The starting design is an antibody Fv that sits against a putative signal transducing protein from Alphaproteobacteria, with CDR-H3 at the center of the interface. Structures and mutation effects alike come from a model's assessment of each predicted interface, not from measurement.

Target sequence: MKEVLRTNDPVRLSYAQSLLNDAGIEGVVLDEGMSTLYGGGLPFIKRRLMVVDEDEAEALRLLAEALPEEE

Starting design: VH: DVQLQESGPGLVKPSQSLSLTCSVTGYSITGGSYWSWIRQFPGNKLEWMGYIKYDGSTEFNPSLKSRFSITRDTSKNQFFLKLNSVTTEDTATYYCTRLDFRFDIMKFWGQGTSVTVSS VL: DIQLTQTTSSLSASLGDRVTISCRASQDIGDELNWYQQKPDGTVKLLIYYASNLQSGVPSRFTASGSGRDYSLAISNLEQEDIATYFCQQDFTLPKTFGGGTKLEIK

Folding the sequences together gives this model.
């Protein structure tokens, strides 16, 4: 598996997952080992979006110029 | 592509405010990236000052306390630095940067603009 | 704040040489260390991200490795264009911080 995005921004992660899904690329999110924080409201734990090795180049390309829509 | 250009006064008097503009072409500042200010002091030390996100929210280096702010004008595709109550210790070259969407790393840098704080 | 130490502030070498620049973090930062090149005219370019990944468009004679607290950047077959100051920078926590830089001169 290869890392194609690493972020603590949930909007970016959700958008990236949607882009990969629309392209038929399966993404797996990893955030373990960084989740020791608590207190209800906080952690800036970076999540890692992973794809199979064969999909890495296309996933990186699709995510390079991603533009979330304004609200 | 993406280009960043700093502009503003090169000389500011102590106790005044420093204001700088970063003009961005080739990418919308609301387009998903984060946008930062970095400064380099005489002697080469680099300091990350903070960033503004695509949604207008900000994170600042605590070392700047309440003196520092970042704002933007999305219609002009520009973001701005304001640093209040400057001293000679704020003399530096100021850079604006764009962070890569995928990894939040400072991938694109402006040319830098020199600011001297002197009476 | 996480301190990054580049113990060599200046380095002199000949064309064609191999050099290594070191960076040590004040704590374990995993792979979250980047390398930048600053040319004499002040322009800054990302070379390496997350310890060992070569940024697109950077010559393959630049390599990097490290984990935990100890990181290095290696430049082989030195060329005139490699005259620059090299900075490490960490992304493990805010505020983002930089090493003091290593100035490379070609004699």
């Amino acid at each position: 598996m290869k890392e194609v995005l690493r972020t603590n921004d949930p909007v970016r992660l959700s958008y990236a997952q949607s882009l990969l899904n629309d392209a038929g690329i399966e993404g797996v999110v990893l955030d373990e080992g960084m989740s020791t924080l608590y207190g209800g409201g906080l952690p800036f734990i970076k999540r890692r979006l992973m794809v199979v090795d064969e999909d890495e180049a296309e996933a990186l390309r699709l995510l390079a110029e991603a533009l979330p829509e304004e609200e | 592509d993406v280009q960043l250009q700093e502009s503003g006064p090169g000389l500011v008097k102590p106790s005044q405010s420093l204001s700088l503009t970063c003009s961005v072409t080739g990418y919308s500042i609301t387009g998903g990236s984060y946008w930062s200010w970095i400064r380099q002091f005489p002697g080469n030390k680099l300091e990350w000052m903070g960033y503004i996100k695509y949604d207008g929210s900000t994170e600042f280096n605590p070392s700047l306390k309440s003196r520092f702010s970042i704002t933007r004008d999305t219609s002009k595709n520009q973001f701005f630095l304001k640093l209040n109550s400057v001293t000679t210790e704020d003399t530096a070259t100021y850079y604006c940067t764009r962070l890569d969407f995928r990894f939040d790393i400072m991938k694109f840098w402006g040319q830098g603009t020199s600011v001297t704080v002197s009476s | 704040d996480i301190q990054l130490t580049q113990t060599t502030s200046s380095l002199s070498a000949s064309l064609g040489d191999r050099v290594t620049i070191s960076c040590r973090a004040s704590q374990d930062i995993g792979d979250e260390l980047n390398w930048y090149q600053q040319k004499p005219d002040g322009t800054v370019k990302l070379l390496i991200y997350y310890a060992s990944n070569l940024q697109s468009g950077v010559p393959s004679r630049f390599t990097a490795s490290g984990s935990g607290r100890d990181y290095s950047l290696a430049i082989s077959n030195l060329e005139q264009e490699d005259i620059a100051t090299y900075f490490c920078q960490q992304d493990f926590t805010l505020p983002k911080t930089f090493g003091g830089g290593t100035k490379l001169e070609i004699k």

Residues are numbered sequentially along each chain, not by an antibody scheme. In CDR-H3, VH Phe101 rests against target Leu5, Arg12 and Ala66, VH Arg102 pairs its backbone with that of target Arg6, and VH Phe103 lies along the target strand from Glu3 to Arg6. VH Asp104 forms a salt bridge with target Arg12, while VH Tyr34 and Tyr54 hydrogen bond to target Asp9. VL Asp31 and Glu32 add salt bridges to target Arg6 and Lys46, respectively.

Each mutant is built on, and compared with, the best design so far: the incumbent.

## Mutant 1: VH 54 and 102

VH p.Tyr54Phe/p.Arg102Ala leaves predicted affinity about the same, so the starting design stays. Without its hydroxyl, VH Phe54 cannot hydrogen bond to target Asp9. VH Ala102 no longer reaches target Leu60, Leu63 and Ala64, but it touches Leu5 and keeps the backbone pairing with Arg6. That pairing may matter more than the long side chain.

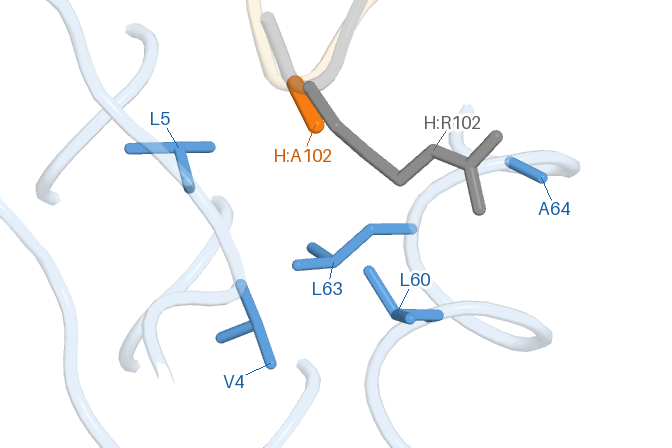
VH p.Arg102Ala, with the old side chain in gray, the new one in orange, and target Val4, Leu5, Leu60, Leu63 and Ala64 in blue. Only one of the repeated predictions is pictured each time, with dashes for its possible hydrogen bonds; a bond that most other predictions lack is treated as absent in the text.

## Mutant 2: VH 32 and 100

With VH p.Gly32Tyr/p.Asp100Thr, predicted affinity increases, and this becomes the incumbent. VH Tyr32 keeps glycine's backbone hydrogen bond to target Arg12 and lays a ring against Val11 and Tyr15 on the same helix. VH Thr100, like the aspartate, only grazes target Arg12.

The pose shifts, bringing VH Phe101 onto target Tyr15 and Ala16, while VH Arg102 trades a hydrogen bond to the target backbone at Leu60 for one at Val4. Better coverage of the helix may help, though neither mutation is tested alone.

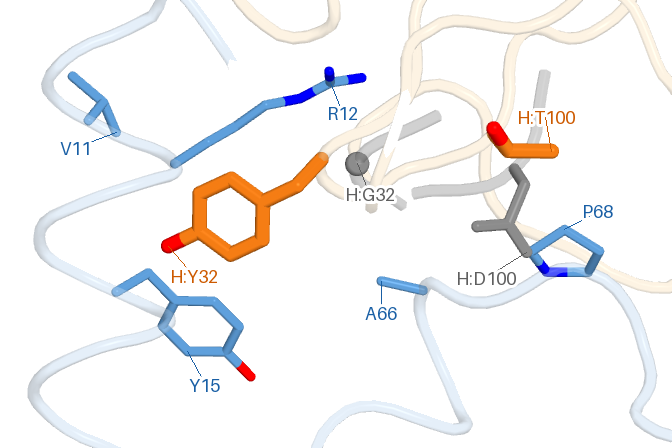
VH p.Gly32Tyr/p.Asp100Thr beside target Val11, Arg12, Tyr15, Ala66 and Pro68.

## Mutant 3: VH 101 and VL 32

VH p.Phe101Tyr/VL p.Glu32Asp decreases predicted affinity and is dropped. VH Tyr101 leaves target Tyr15 and Ala16 for Leu67 and a backbone hydrogen bond to Glu69. The shorter VL Asp32 makes its salt bridge with target Arg6 instead of Lys46. Either rearrangement could be the costly one.

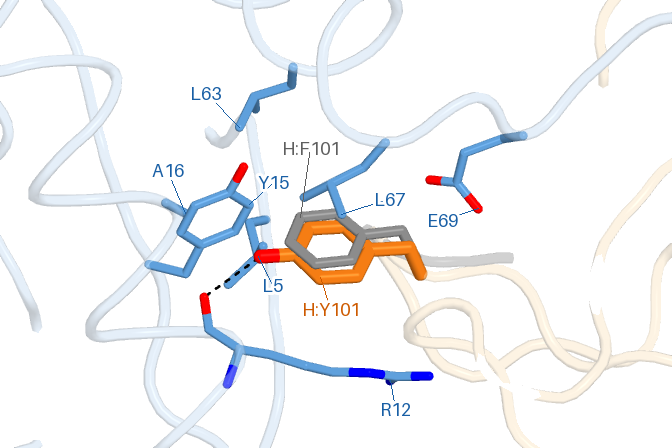
VH p.Phe101Tyr among target Leu5, Arg12, Tyr15, Ala16, Leu67 and Glu69.

## Mutant 4: VH 103 and VL 50

For VH p.Phe103Leu/VL p.Tyr50Ile, predicted affinity decreases, and the incumbent stands. Where phenylalanine spans target Glu3 to Arg6, VH Leu103 touches only Arg6. VL Ile50 still meets target Arg6 but cannot make the incumbent's tyrosine hydrogen bond to Lys46. Broad aromatic side chains seem to cover this region better than smaller branched ones.

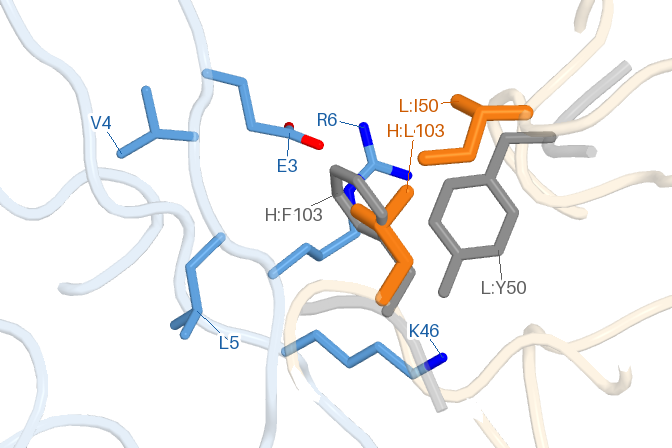
VH p.Phe103Leu/VL p.Tyr50Ile with target Glu3 to Arg6 and Lys46.

## Mutant 5: VH 102 and VL 31

VH p.Arg102Phe/VL p.Asp31Tyr brings a decrease in predicted affinity and is not kept. The Fv adopts a different pose. VH Phe102 abandons the hydrogen bonds to target Val4 and Arg6 and settles into a largely hydrophobic patch including Leu5, Tyr15, Ala16 and Leu63. VL Tyr31 loses the salt bridge to target Arg6 and finds no lasting partner. The new packing apparently cannot repay the lost polar bonds.

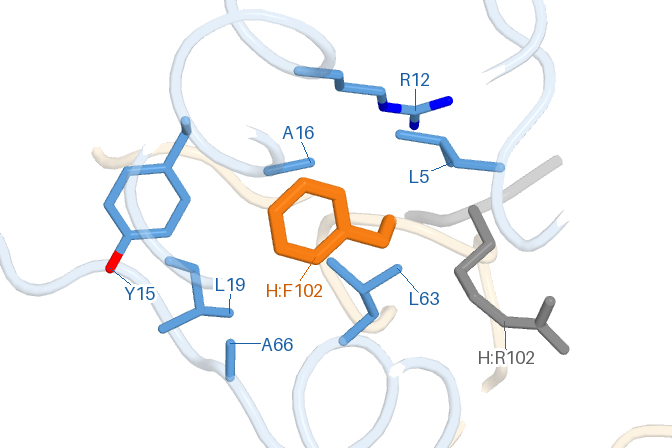
VH p.Arg102Phe among target Leu5, Arg12, Tyr15, Ala16, Leu63 and Ala66.

## Mutant 6: VH 32 and VL 56

After VH p.Tyr32Leu/VL p.Ser56Gly, predicted affinity holds roughly steady, and the incumbent remains. VH Leu32 retains the backbone bond to target Arg12 and the contact with Tyr15, exchanging Val11 for Leu67. An aromatic ring thus seems optional here. VL Gly56 gives up only a faint contact with target Glu71.

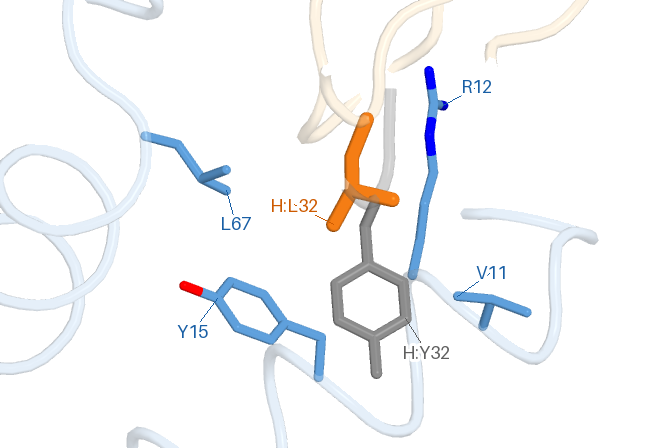
VH p.Tyr32Leu against target Val11, Arg12, Tyr15 and Leu67.

## Mutant 7: VH 102 and 103

VH p.Arg102Ile/p.Phe103Tyr sharply decreases predicted affinity and is discarded. The original residues hold the target strand from Glu3 to Arg6, but the mutant cannot be placed reliably, so its contacts offer no explanation. Isoleucine may disturb the backbone pairing, or the added hydroxyl may fit poorly against the strand.

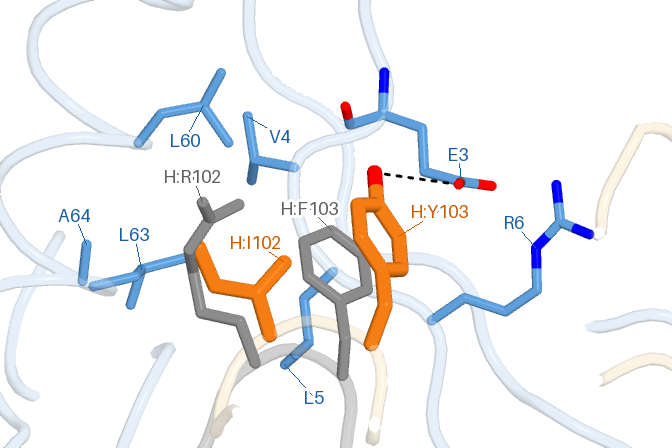
VH p.Arg102Ile/p.Phe103Tyr with target Glu3 to Arg6, Leu60, Leu63 and Ala64.

## Mutant 8: VH 34 and 108

With VH p.Tyr34His/p.Phe108Leu comes a large decrease in predicted affinity, so neither is kept. VH His34 still leans on target Arg12 but loses the hydrogen bond to Asp9, plausibly because it is shorter. VH Leu108 loses only a glancing touch on target Glu69. The missing hydrogen bond is the visible suspect, although VH Phe108 may also support the shape of CDR-H3.

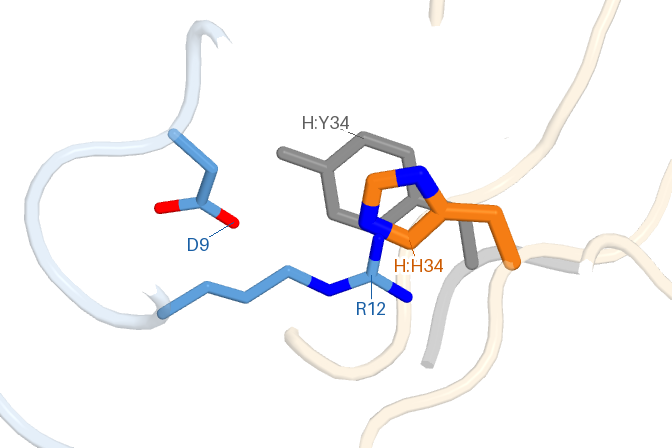
VH p.Tyr34His next to target Asp9 and Arg12.

## Mutant 9: VH 100 and 102

Under VH p.Thr100Asn/p.Arg102Leu, predicted affinity decreases steeply, leaving the incumbent in place. VH Leu102 leaves the target strand for the patch around Tyr15, Ala16 and Leu63, much as phenylalanine does. VH Asn100 replaces a marginal contact with a hydrogen bond to the backbone of target Ala64.

As the pose shifts, VH Tyr32 loses its hold on target Arg12 and Tyr15. A bulky hydrophobic residue at VH 102 appears to draw the loop away from its backbone pairing.

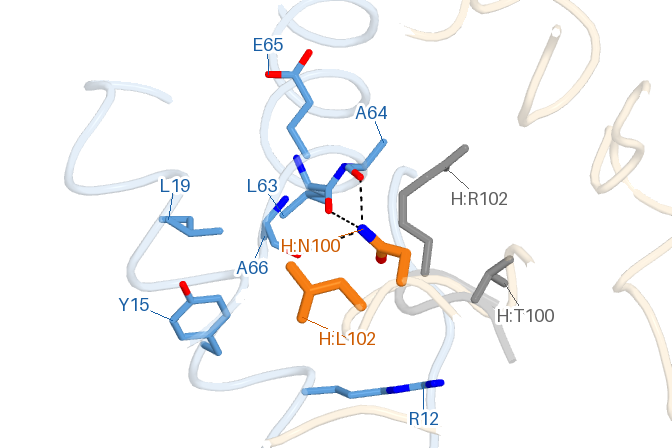
VH p.Thr100Asn/p.Arg102Leu among target Arg12, Tyr15, Leu63, Ala64 and Ala66.

## Mutant 10: VH 32 and 34

VH p.Tyr32Lys/p.Tyr34Glu greatly decreases predicted affinity and is set aside. VH Lys32 rests on target Arg12 without the backbone bond or the contacts with Val11 and Tyr15. VH Glu34 gains a salt bridge to target Arg12 but loses the bond to Asp9, whose negative charge may repel it. The pose moves, and VH Phe101 comes off target Tyr15 and Ala16. A new charge pair does not guarantee a better interface.

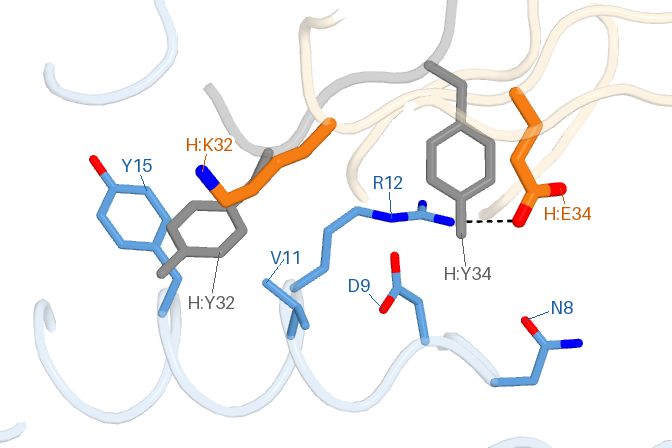
VH p.Tyr32Lys/p.Tyr34Glu facing target Asn8, Asp9, Val11, Arg12 and Tyr15.

## Mutant 11: VH 32 and 54

VH p.Tyr32Asn/p.Tyr54His yields a decrease in predicted affinity, and the incumbent carries on. VH Asn32 keeps the backbone bond to target Arg12 but not the packing against Val11 and Tyr15. VH His54 only brushes target Asp9. Since mutant 1 tolerates losing the same hydrogen bond to Asp9, that loss alone is an unlikely explanation, and the combined thinning of contacts may be responsible.

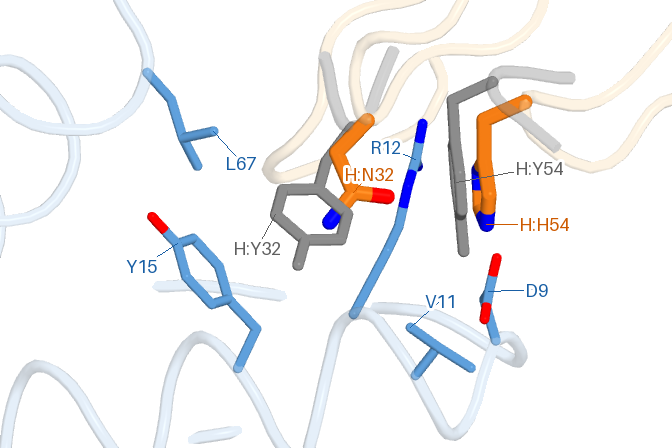
VH p.Tyr32Asn/p.Tyr54His with target Asp9, Val11, Arg12 and Tyr15.

## Mutant 12: VH 100 and 104

VH p.Thr100Asp/p.Asp104Ser makes little difference to predicted affinity and is not adopted. The restored VH Asp100 skims target Arg12, as threonine does. VH Ser104 replaces the salt bridge to that arginine with a hydrogen bond, suggesting that a neutral polar partner can suffice, at least with an aspartate back at VH 100.

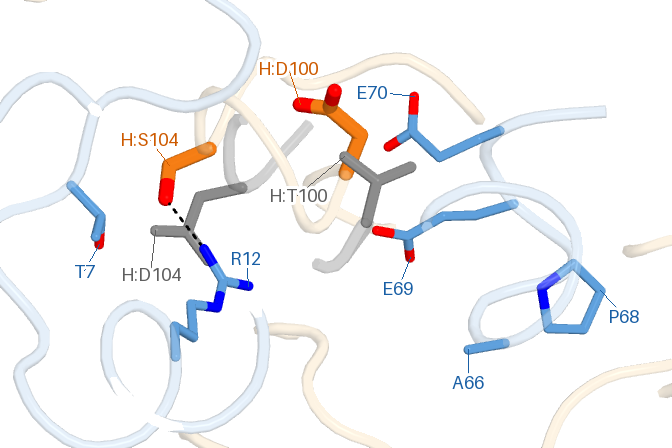
VH p.Thr100Asp/p.Asp104Ser near target Thr7, Arg12, Pro68 and Glu69.

## Mutant 13: VH 54 and 101

With VH p.Tyr54His/p.Phe101Gly, predicted affinity decreases sharply, and the mutant is rejected. No dependable pose emerges, so any explanation is tentative. Glycine removes the side chain that sits among target Leu5, Arg12, Tyr15 and Ala16, and may leave CDR-H3 too flexible. VH His54, which loses the bond to target Asp9 in mutant 11, could contribute too.

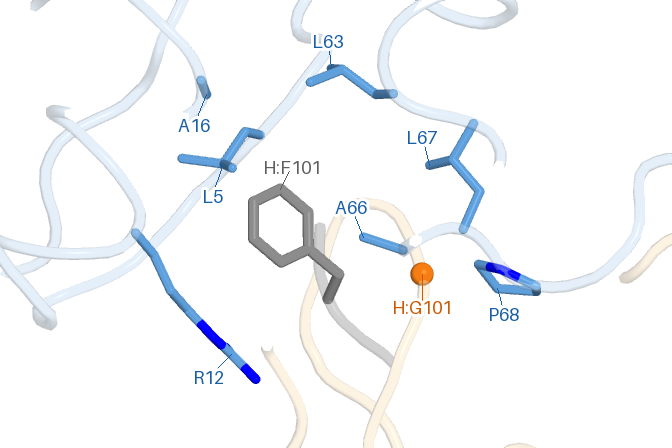
VH p.Phe101Gly laid onto the incumbent's pose, with target Leu5, Arg12, Ala16, Leu63 and Leu67.

## Mutant 14: VH 32 and VL 95

For VH p.Tyr32Gly/VL p.Pro95Thr, predicted affinity is essentially unchanged, and the incumbent stays. VH Gly32 keeps the backbone bond to target Arg12 but sheds the packing on Val11 and Tyr15, while VH Phe101 loses target Tyr15 and Ala16. VL 95 has no stable target contact either way. The contacts do not explain why these losses cost so little, which cautions against crediting mutant 2 to tyrosine alone.

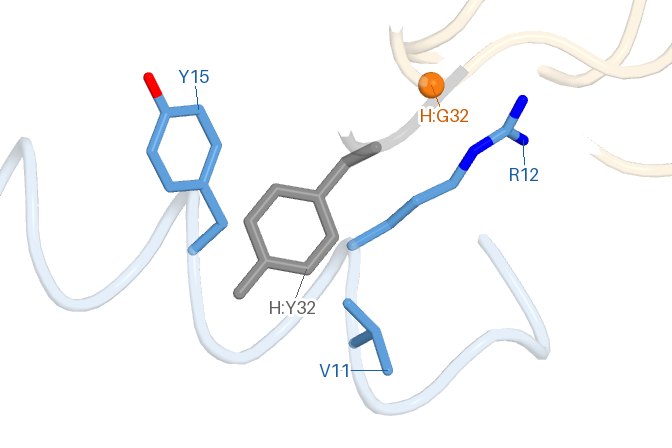
VH p.Tyr32Gly beside target Val11, Arg12 and Tyr15.

## Mutant 15: VH 32 and 101

VH p.Tyr32Trp/p.Phe101Gln increases predicted affinity and becomes the incumbent. The larger ring of VH Trp32 keeps target Val11 and Tyr15 and adds packing against Arg12 and Leu67. VH Gln101 gives up phenylalanine's hydrophobic seat but retains the backbone bond to target Arg12. It now engages the target's tail, touching Leu67 and hydrogen bonding with Pro68 and Glu69.

In the shifted pose, VH Thr100 meets target Glu69, and VH Arg102 exchanges target Val4 and Leu60 for Leu5 and Ala64. Bridging helix and tail may explain the gain, but the two mutations cannot be separated.

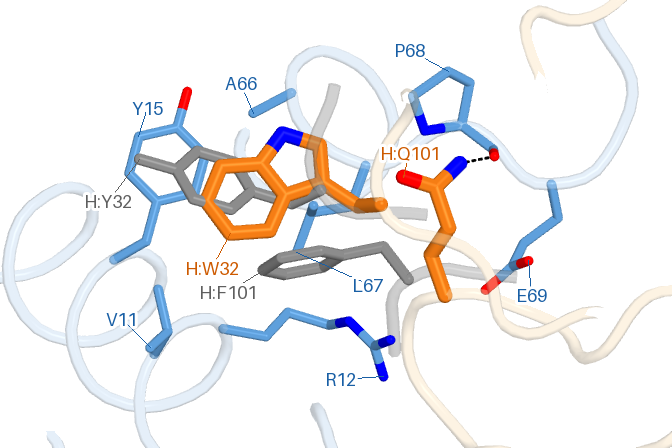
VH p.Tyr32Trp/p.Phe101Gln with target Val11, Arg12, Tyr15, Leu67, Pro68 and Glu69.

## The resulting design

Mutant 15 is the best overall, carrying VH p.Gly32Trp/p.Asp100Thr/p.Phe101Gln relative to the start, with VL unchanged. Its predicted affinity is far higher than the starting design's, though the modelled interface is only moderately confident.

Final design: VH: DVQLQESGPGLVKPSQSLSLTCSVTGYSITGWSYWSWIRQFPGNKLEWMGYIKYDGSTEFNPSLKSRFSITRDTSKNQFFLKLNSVTTEDTATYYCTRLTQRFDIMKFWGQGTSVTVSS VL: DIQLTQTTSSLSASLGDRVTISCRASQDIGDELNWYQQKPDGTVKLLIYYASNLQSGVPSRFTASGSGRDYSLAISNLEQEDIATYFCQQDFTLPKTFGGGTKLEIK

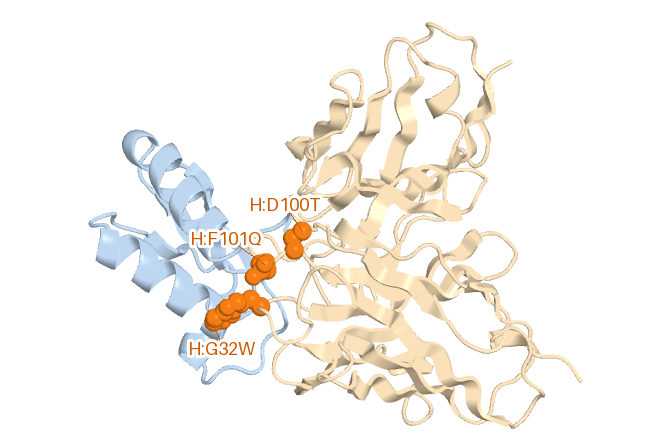
The final complex, with the target in pale blue, the binder in pale orange and side chains that differ from the start as orange spheres.

## What this target wants

The predictions favor a CDR-H3 that follows the target strand, with the VH 102 backbone paired to target Arg6 and phenylalanine at VH 103. Arginine suits VH 102 and forms a salt bridge with target Glu69 in the final model, though alanine appears tolerable. Every mutant with phenylalanine, isoleucine or leucine there fares worse, each alongside a second mutation.

Across the target's helix and tail, the favored pair is a broad tryptophan at VH 32 and a polar glutamine at VH 101, both with backbone bonds to target Arg12. Mutants with lysine or asparagine at VH 32, or glycine or tyrosine at VH 101, lose ground. The predictions also favor tyrosine at VH 34 to reach target Asp9, tyrosine or phenylalanine over histidine at VH 54, and a polar partner for target Arg12 at VH 104.

On VL, they favor keeping the acidic Asp31 and Glu32 and the aromatic Tyr50 against target Arg6 and Lys46. Throughout, new contacts that come at the expense of the strand pairing or the VH Tyr34 hydrogen bond accompany lower predicted affinity.